Interviewer: What chemical problem does this site pose?

Designer: It mixes greasy side chains with charged ones, so a binder must cover hydrophobic surface while accommodating the polar groups beside it. The target is glucose-1-phosphate adenylyltransferase from Pasteurellaceae, possibly just one domain. Every structure and binding outcome here is computed, not measured.

Interviewer: The target sequence is: MIEHTVILPQVTIGKNCVIKRAVIDRHCVIPDGLEIGVNAEEDAKRFRVSKMAIVLVTQSMLDKLAGKKLIRILNIQFSKR

The starting nanobody, numbered sequentially rather than by an antibody scheme, is: QVQLVESGGGVVQPGRSLRLSCAASGSLSSILSMGWYRQAPGKQRELVASIVVPFNEINYADSVKGRFTISRDNSKNTMYLQMNSLKPEDTAVYYCYAEEVILDYYHGVDEYDYWGQGTQVTVSS

The predicted pose of the binder on its target:
Amino acid sequence: MIEHTVILPQVTIGKNCVIKRAVIDRHCVIPDGLEIGVNAEEDAKRFRVSKMAIVLVTQSMLDKLAGKKLIRILNIQFSKR
Amino acid sequence: QVQLVESGGGVVQPGRSLRLSCAASGSLSSILSMGWYRQAPGKQRELVASIVVPFNEINYADSVKGRFTISRDNSKNTMYLQMNSLKPEDTAVYYCYAEEVILDYYHGVDEYDYWGQGTQVTVSS
Repeated sequence: MIEHTVILPQVTIGKNCVIKRAVIDRHCVIPDGLEIGVNAEEDAKRFRVSKMAIVLVTQSMLDKLAGKKLIRILNIQFSKR
Repeated sequence: QVQLVESGGGVVQPGRSLRLSCAASGSLSSILSMGWYRQAPGKQRELVASIVVPFNEINYADSVKGRFTISRDNSKNTMYLQMNSLKPEDTAVYYCYAEEVILDYYHGVDEYDYWGQGTQVTVSS
């Protein structure tokens, strides 16, 4: 579901995403199931939130998020083994 | 740089109208939001009306809904605030503002806030 959102050129959006009140920078690859504009606390940790509560998303922010998730996933896998 | 200049303030009787103008010099190609704030003596600056440009979403403070109307003329780089049915409580310095954002992969988001110098609106009998 996407509403009140500007998607700049060359953006790829994964399956089952929820995106509200956002501007998505060009060339972003939005992973499956990502929620933007749904939880204000989580948005502020991951993205830039403007004066009028618009979530601003760039690929560098998405890369940073994916990097942290990968590190946690690897740690969990090693712990189970 | 973008400069914002307000005009149209003055002293008026309750129930009368004023129209504020905000003229912008410079480029406004990346404006995310724009609008009007006001500050009465001894009070904090408060939002009066705003336009979220990408969605053309207009918001008003509850205290001015139905009385104030924000609009813009892109051909003249000018924003307006039509203030009808003015009350003594509307007495304040009115500021126009604009928020510019530039999205960039390496720097993320560059945000720039522009404020006018303010125009006085006084509503008294």

What happens with proline 54 to asparagine, in the binder's CDR2 loop?

Designer: The ranking is essentially unchanged, and the start remains the running best. Either side chain rests against the target's Val6, so that contact apparently does not require proline's ring.

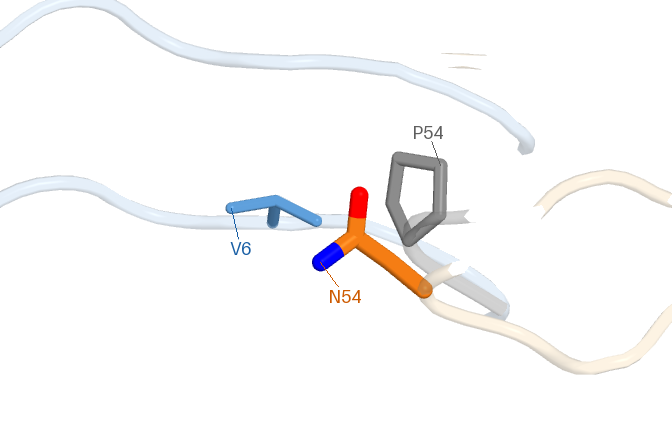
Proline 54 to asparagine beside Val6, with the old side chain gray, the new one orange and target residues blue. Here and below, any dashes link polar atoms that lie close in one sampled model; the text follows the consensus of the predictions, so the two can differ.

Interviewer: And leucine 103 to arginine, in CDR3?

Designer: It ranks lower. Leucine lies against the target's Asp25 and Thr58, while the variant cannot be placed reliably. A nearby aspartate evidently does not guarantee a welcome for arginine.

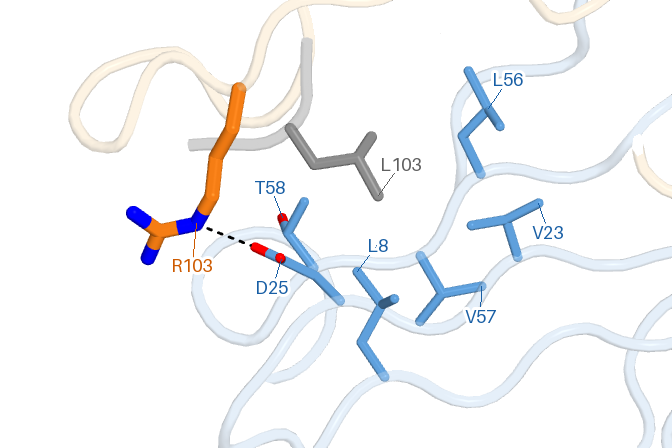
Leucine 103 to arginine, with target Val23, Asp25, Leu56 and Thr58.

Interviewer: Next door, aspartate 104 to isoleucine?

Designer: Predicted affinity holds steady, so aspartate stays. Both residues only graze the target's Asp25. Neighbouring contacts reshuffle, with the backbone hydrogen bond to target Ser60 passing from binder Tyr105 to Tyr106, for no net benefit.

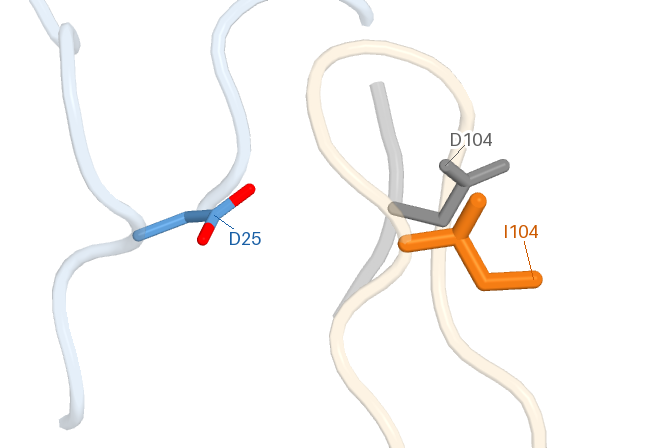
Aspartate 104 to isoleucine, near target Asp25.

Interviewer: What about glutamate 99 to serine, also in CDR3?

Designer: Predicted affinity falls sharply. Glutamate hydrogen-bonds to the backbone of the target's Lys51, and the variant has no dependable pose. Serine is probably too short to replace that anchor.

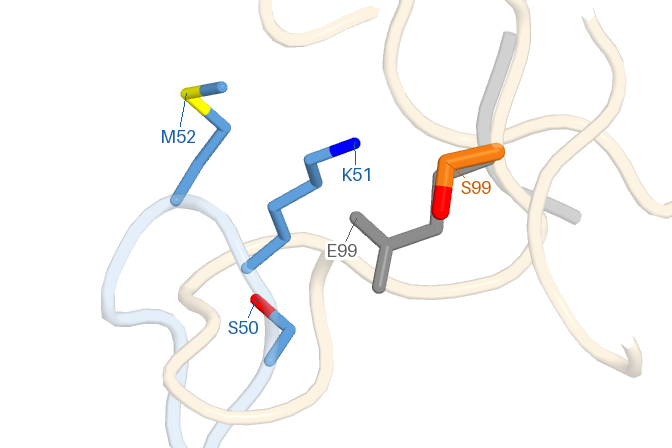
Glutamate 99 to serine, overlaid on the earlier pose, with target Ser50, Lys51 and Met52.

Interviewer: Tyrosine 97 to phenylalanine, at the base of CDR3?

Designer: It ranks about level and is not kept. Either ring meets the target's Met52, suggesting the hydroxyl adds little, although binder Val109 loses its backbone hydrogen bond to target Arg48.

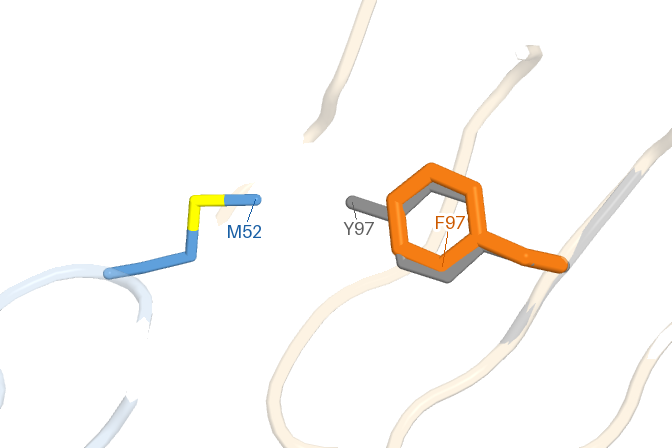
Tyrosine 97 to phenylalanine beside target Met52, with the old binder overlaid on the new pose.

Interviewer: How does glutamate 111 to arginine fare, further along CDR3?

Designer: It outperforms the start in silico and becomes the running best. That is surprising, because a salt bridge with the target's Arg48 gives way to neighbouring positive charges. Binder Glu99 gains contact with target Ser50, but the contacts do not really explain the improvement.

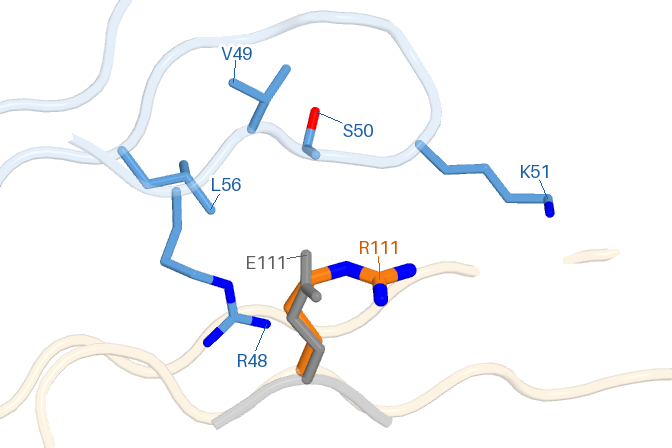
Glutamate 111 to arginine, with target Arg48, Ser50, Lys51 and Leu56.

Interviewer: Take serine 50 to glutamate in CDR2, together with glycine 108 to alanine in CDR3.

Designer: The pair ranks far lower, with no trustworthy pose. The binder's Ser50 sits against target Met52, while Gly108 skims target Thr58 and Ser60. A larger, charged group may suit methionine poorly, but neither substitution can be blamed individually.

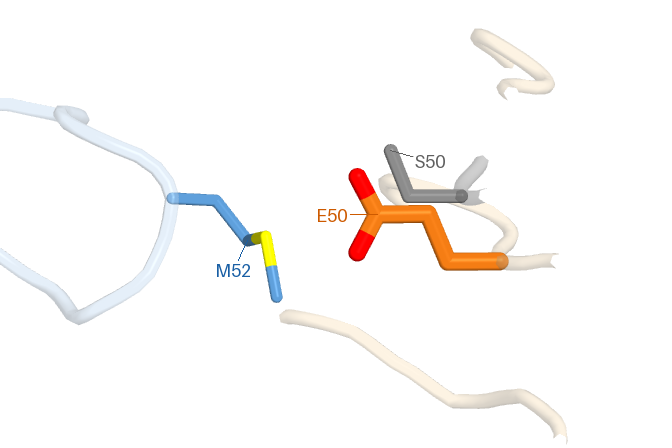
Serine 50 to glutamate, beside target Met52.

Interviewer: Valine 109 to leucine, in CDR3?

Designer: Predicted affinity falls. Leucine still touches the target's Arg48, Leu56 and Met61, but the backbone hydrogen bond to Arg48 disappears, as does binder Tyr97's contact with target Met52. The longer side chain may nudge the loop out of position.

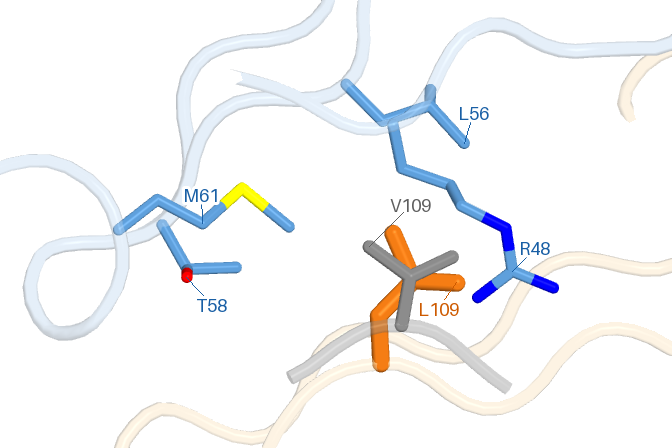
Valine 109 to leucine, with target Arg48, Leu56, Thr58 and Met61.

Interviewer: Over in CDR1, leucine 32 to serine?

Designer: This variant underperforms in silico. Leucine nestles against the target's Ile54, which serine hardly reaches. Other contacts shift too, but the likely cost is lost hydrophobic cover on that strand.

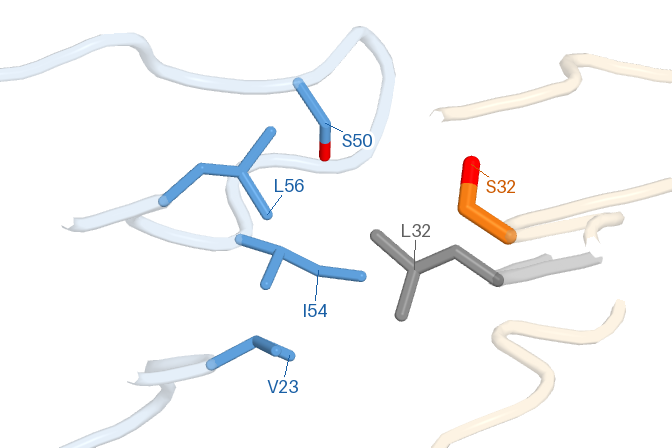
Leucine 32 to serine, with target Val23, Ser50, Ile54 and Leu56.

Interviewer: Suppose glutamate 99 to glutamine comes with leucine 103 to histidine.

Designer: Predicted affinity drops steeply, and no convincing pose emerges. Glu99 holds the target's Lys51 backbone, and Leu103 lies along target Val23, Asp25 and Thr58. Removing the charge from one or making the other polar could each hurt, and this variant cannot separate them.

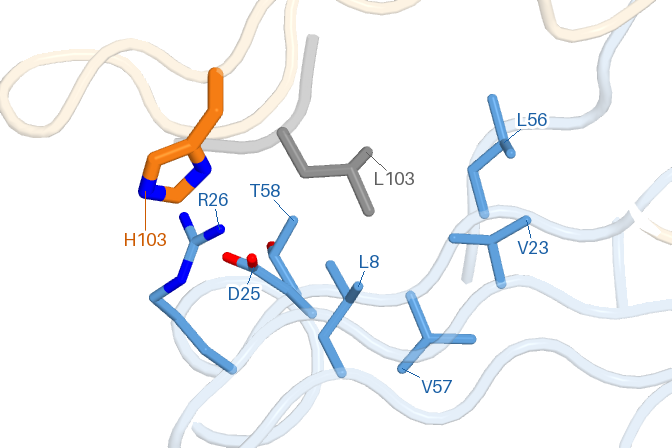
Leucine 103 to histidine, overlaid on the earlier pose, with target Val23, Asp25 and Thr58.

Interviewer: And serine 33 to valine in CDR1, plus arginine 111 to phenylalanine?

Designer: Together they rank lower. Valine keeps serine's contact with the target's Met52, phenylalanine spreads over target Arg48, Val49, Ser50 and Leu56, and binder Asp110 gains a salt bridge to Arg48. However, binder Phe55, Tyr97 and Glu99 lose contacts, so local gains may come at a price elsewhere.

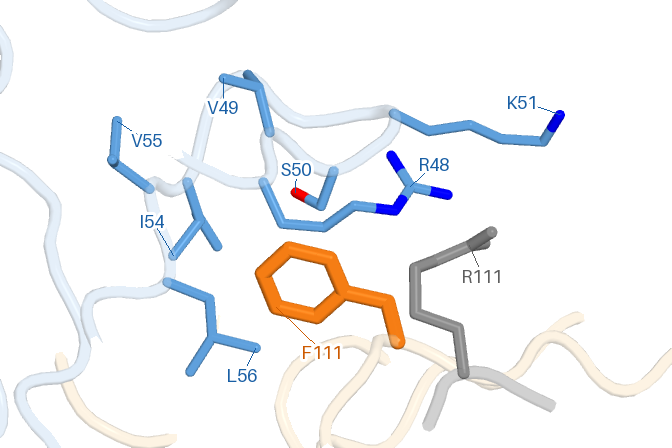
Arginine 111 to phenylalanine, with target Arg48, Val49, Ser50 and Leu56.

Interviewer: What does glutamate 99 to phenylalanine do?

Designer: It underperforms badly in silico, without a reliable pose. The ring cannot reproduce glutamate's hydrogen bond to the target's Lys51 backbone. Since small and bulky replacements both rank far lower, the position seems to need glutamate's reach and perhaps its charge.

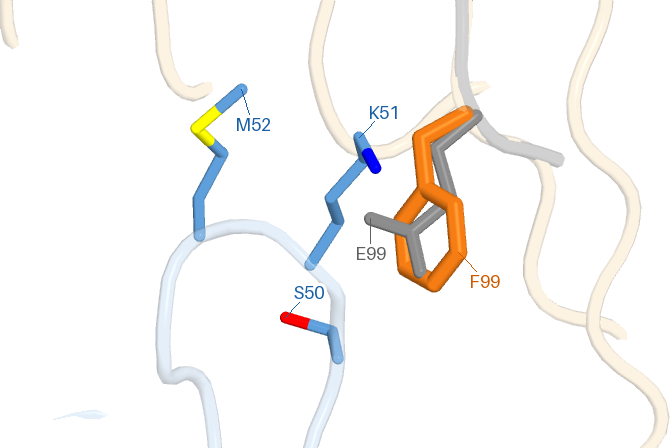
Glutamate 99 to phenylalanine, overlaid on the earlier pose, with target Ser50, Lys51 and Met52.

Interviewer: Glycine 108 to arginine, by itself?

Designer: That ranks below the running best. Glycine brushes the target's Thr58 and Ser60, whereas arginine brushes only Thr58 and finds no charged partner. The loop may depend on glycine's flexibility or small size.

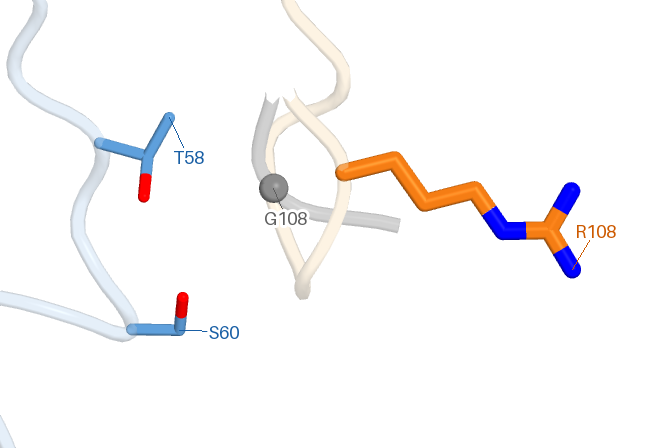
Glycine 108 to arginine, near target Thr58 and Ser60.

Interviewer: Back in CDR2, phenylalanine 55 to arginine?

Designer: Predicted affinity falls a long way. The ring covers the target's His4, Thr5, Val6 and Ile54, and with arginine the pose becomes uncertain. That partly hydrophobic patch probably offers a charge little compensation for shedding its water.

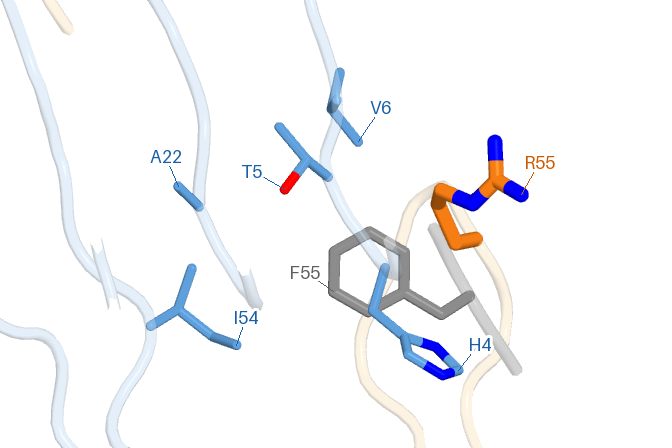
Phenylalanine 55 to arginine, with target His4, Thr5, Val6 and Ile54.

Interviewer: In the same loop, valine 53 to isoleucine?

Designer: Predicted affinity rises, and Ile53 joins Arg111 in the running best. Neither valine nor isoleucine touches the target consistently, so contacts offer no explanation. Better support for the loop is one possibility.

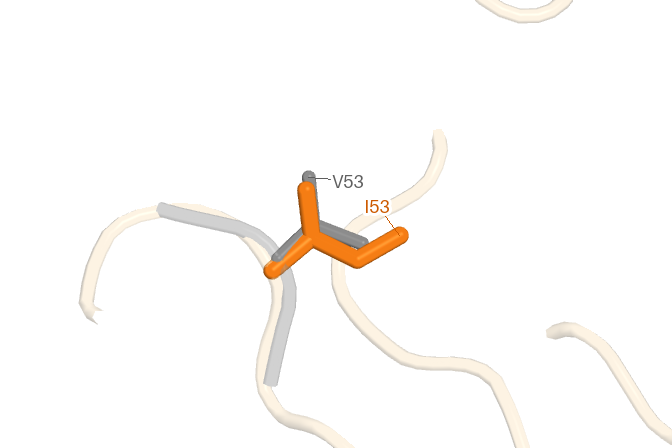
Valine 53 to isoleucine, with no target residue close enough to draw.

Interviewer: How about serine 30 to glycine in CDR1, with arginine 111 to glutamine?

Designer: The combination ranks lower. Position 30 has no lasting target contact either way, while glutamine replaces the like-charge pairing with a hydrogen bond to the target's Arg48. That looks favorable, so either it misleads or glycine loosens CDR1.

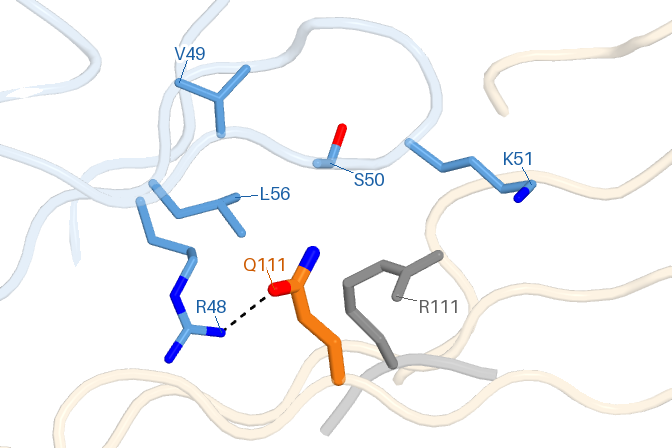
Arginine 111 to glutamine, with target Arg48, Ser50, Lys51 and Leu56.

Interviewer: Leucine 103 to methionine?

Designer: The ranking hardly moves, and leucine stays. Methionine retains the target's Val23 and Asp25 and trades Thr58 for Leu56 and Val57. Given the arginine and histidine variants, a flexible hydrophobic side chain seems to suit this spot.

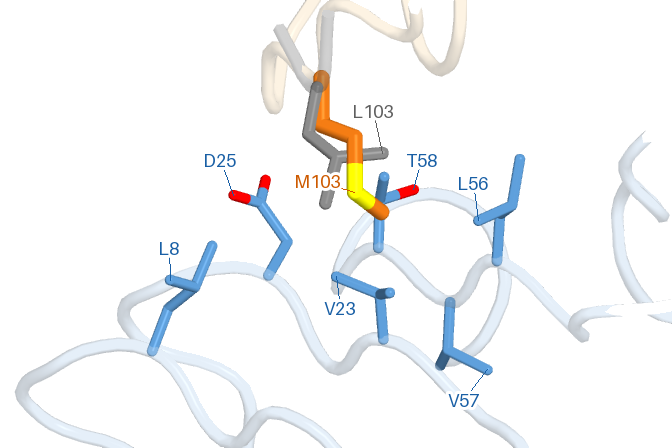
Leucine 103 to methionine, with target Val23, Asp25, Leu56 and Val57.

Interviewer: And leucine 32 to phenylalanine, with serine 33 to threonine?

Designer: This variant ranks higher, and both substitutions are kept. Where leucine met the target's Ile54, phenylalanine also reaches Val23, Ser50 and Leu56, while threonine eases away from Met52. Binder Glu57 gains a hydrogen bond to target His4, though some contacts elsewhere lapse. Broader hydrophobic cover would fit the earlier serine 32 result, but neither substitution is isolated.

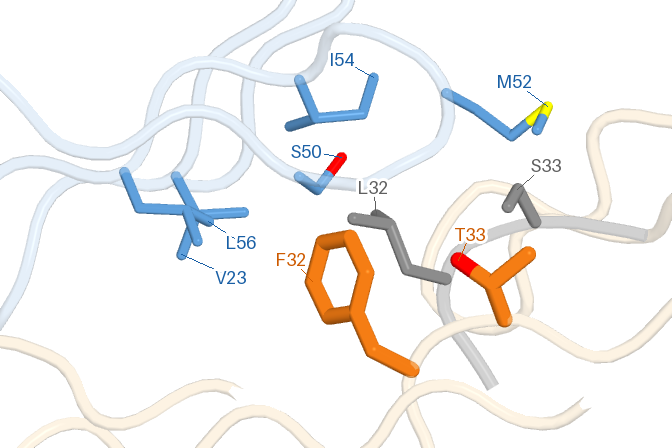
Leucine 32 to phenylalanine and serine 33 to threonine, with target Val23, Ser50, Met52, Ile54 and Leu56.

Interviewer: Which design is best overall?

Designer: That one, carrying Phe32, Thr33, Ile53 and Arg111. It ranks far above the start, with a moderately confident predicted interface.

Its sequence is: QVQLVESGGGVVQPGRSLRLSCAASGSLSSIFTMGWYRQAPGKQRELVASIVIPFNEINYADSVKGRFTISRDNSKNTMYLQMNSLKPEDTAVYYCYAEEVILDYYHGVDRYDYWGQGTQVTVSS

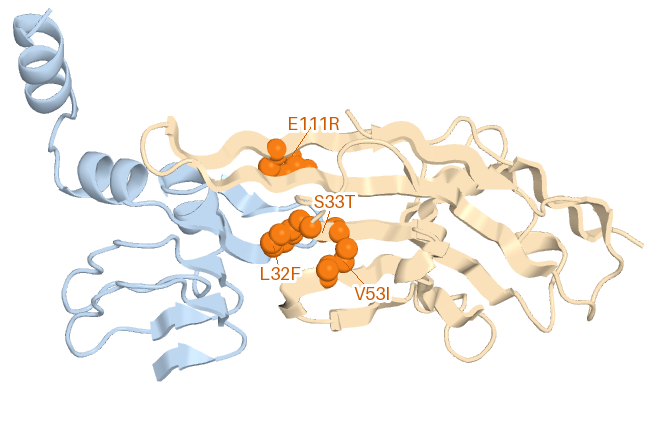
The final complex, with the target pale blue, the binder pale orange and side chains differing from the start as orange spheres.

Interviewer: So what does this target want from a binder?

Designer: The predictions favor hydrophobic cover over its strands, held by a polar anchor. Binder Phe32 and Phe55 share the target's Val23 and Ile54, and Phe55 extends to Val6. Binder Glu99 secures the target's Lys51 backbone, while compact Val109 hydrogen-bonds through its backbone to Arg48. Binder Leu47, Ser50 and Val52 surround target Met52, and Glu57 pairs with target Arg21, though their individual contributions are untested.

On the binder, the predictions also favor leucine or methionine at 103, glycine at 108 and, for unclear reasons, isoleucine at 53 and arginine at 111. Positions 54, 97 and 104 tolerate the substitutions tried. The things to avoid are replacing Glu99, putting arginine at 55, 103 or 108, shrinking position 32 to serine, and lengthening Val109 to leucine.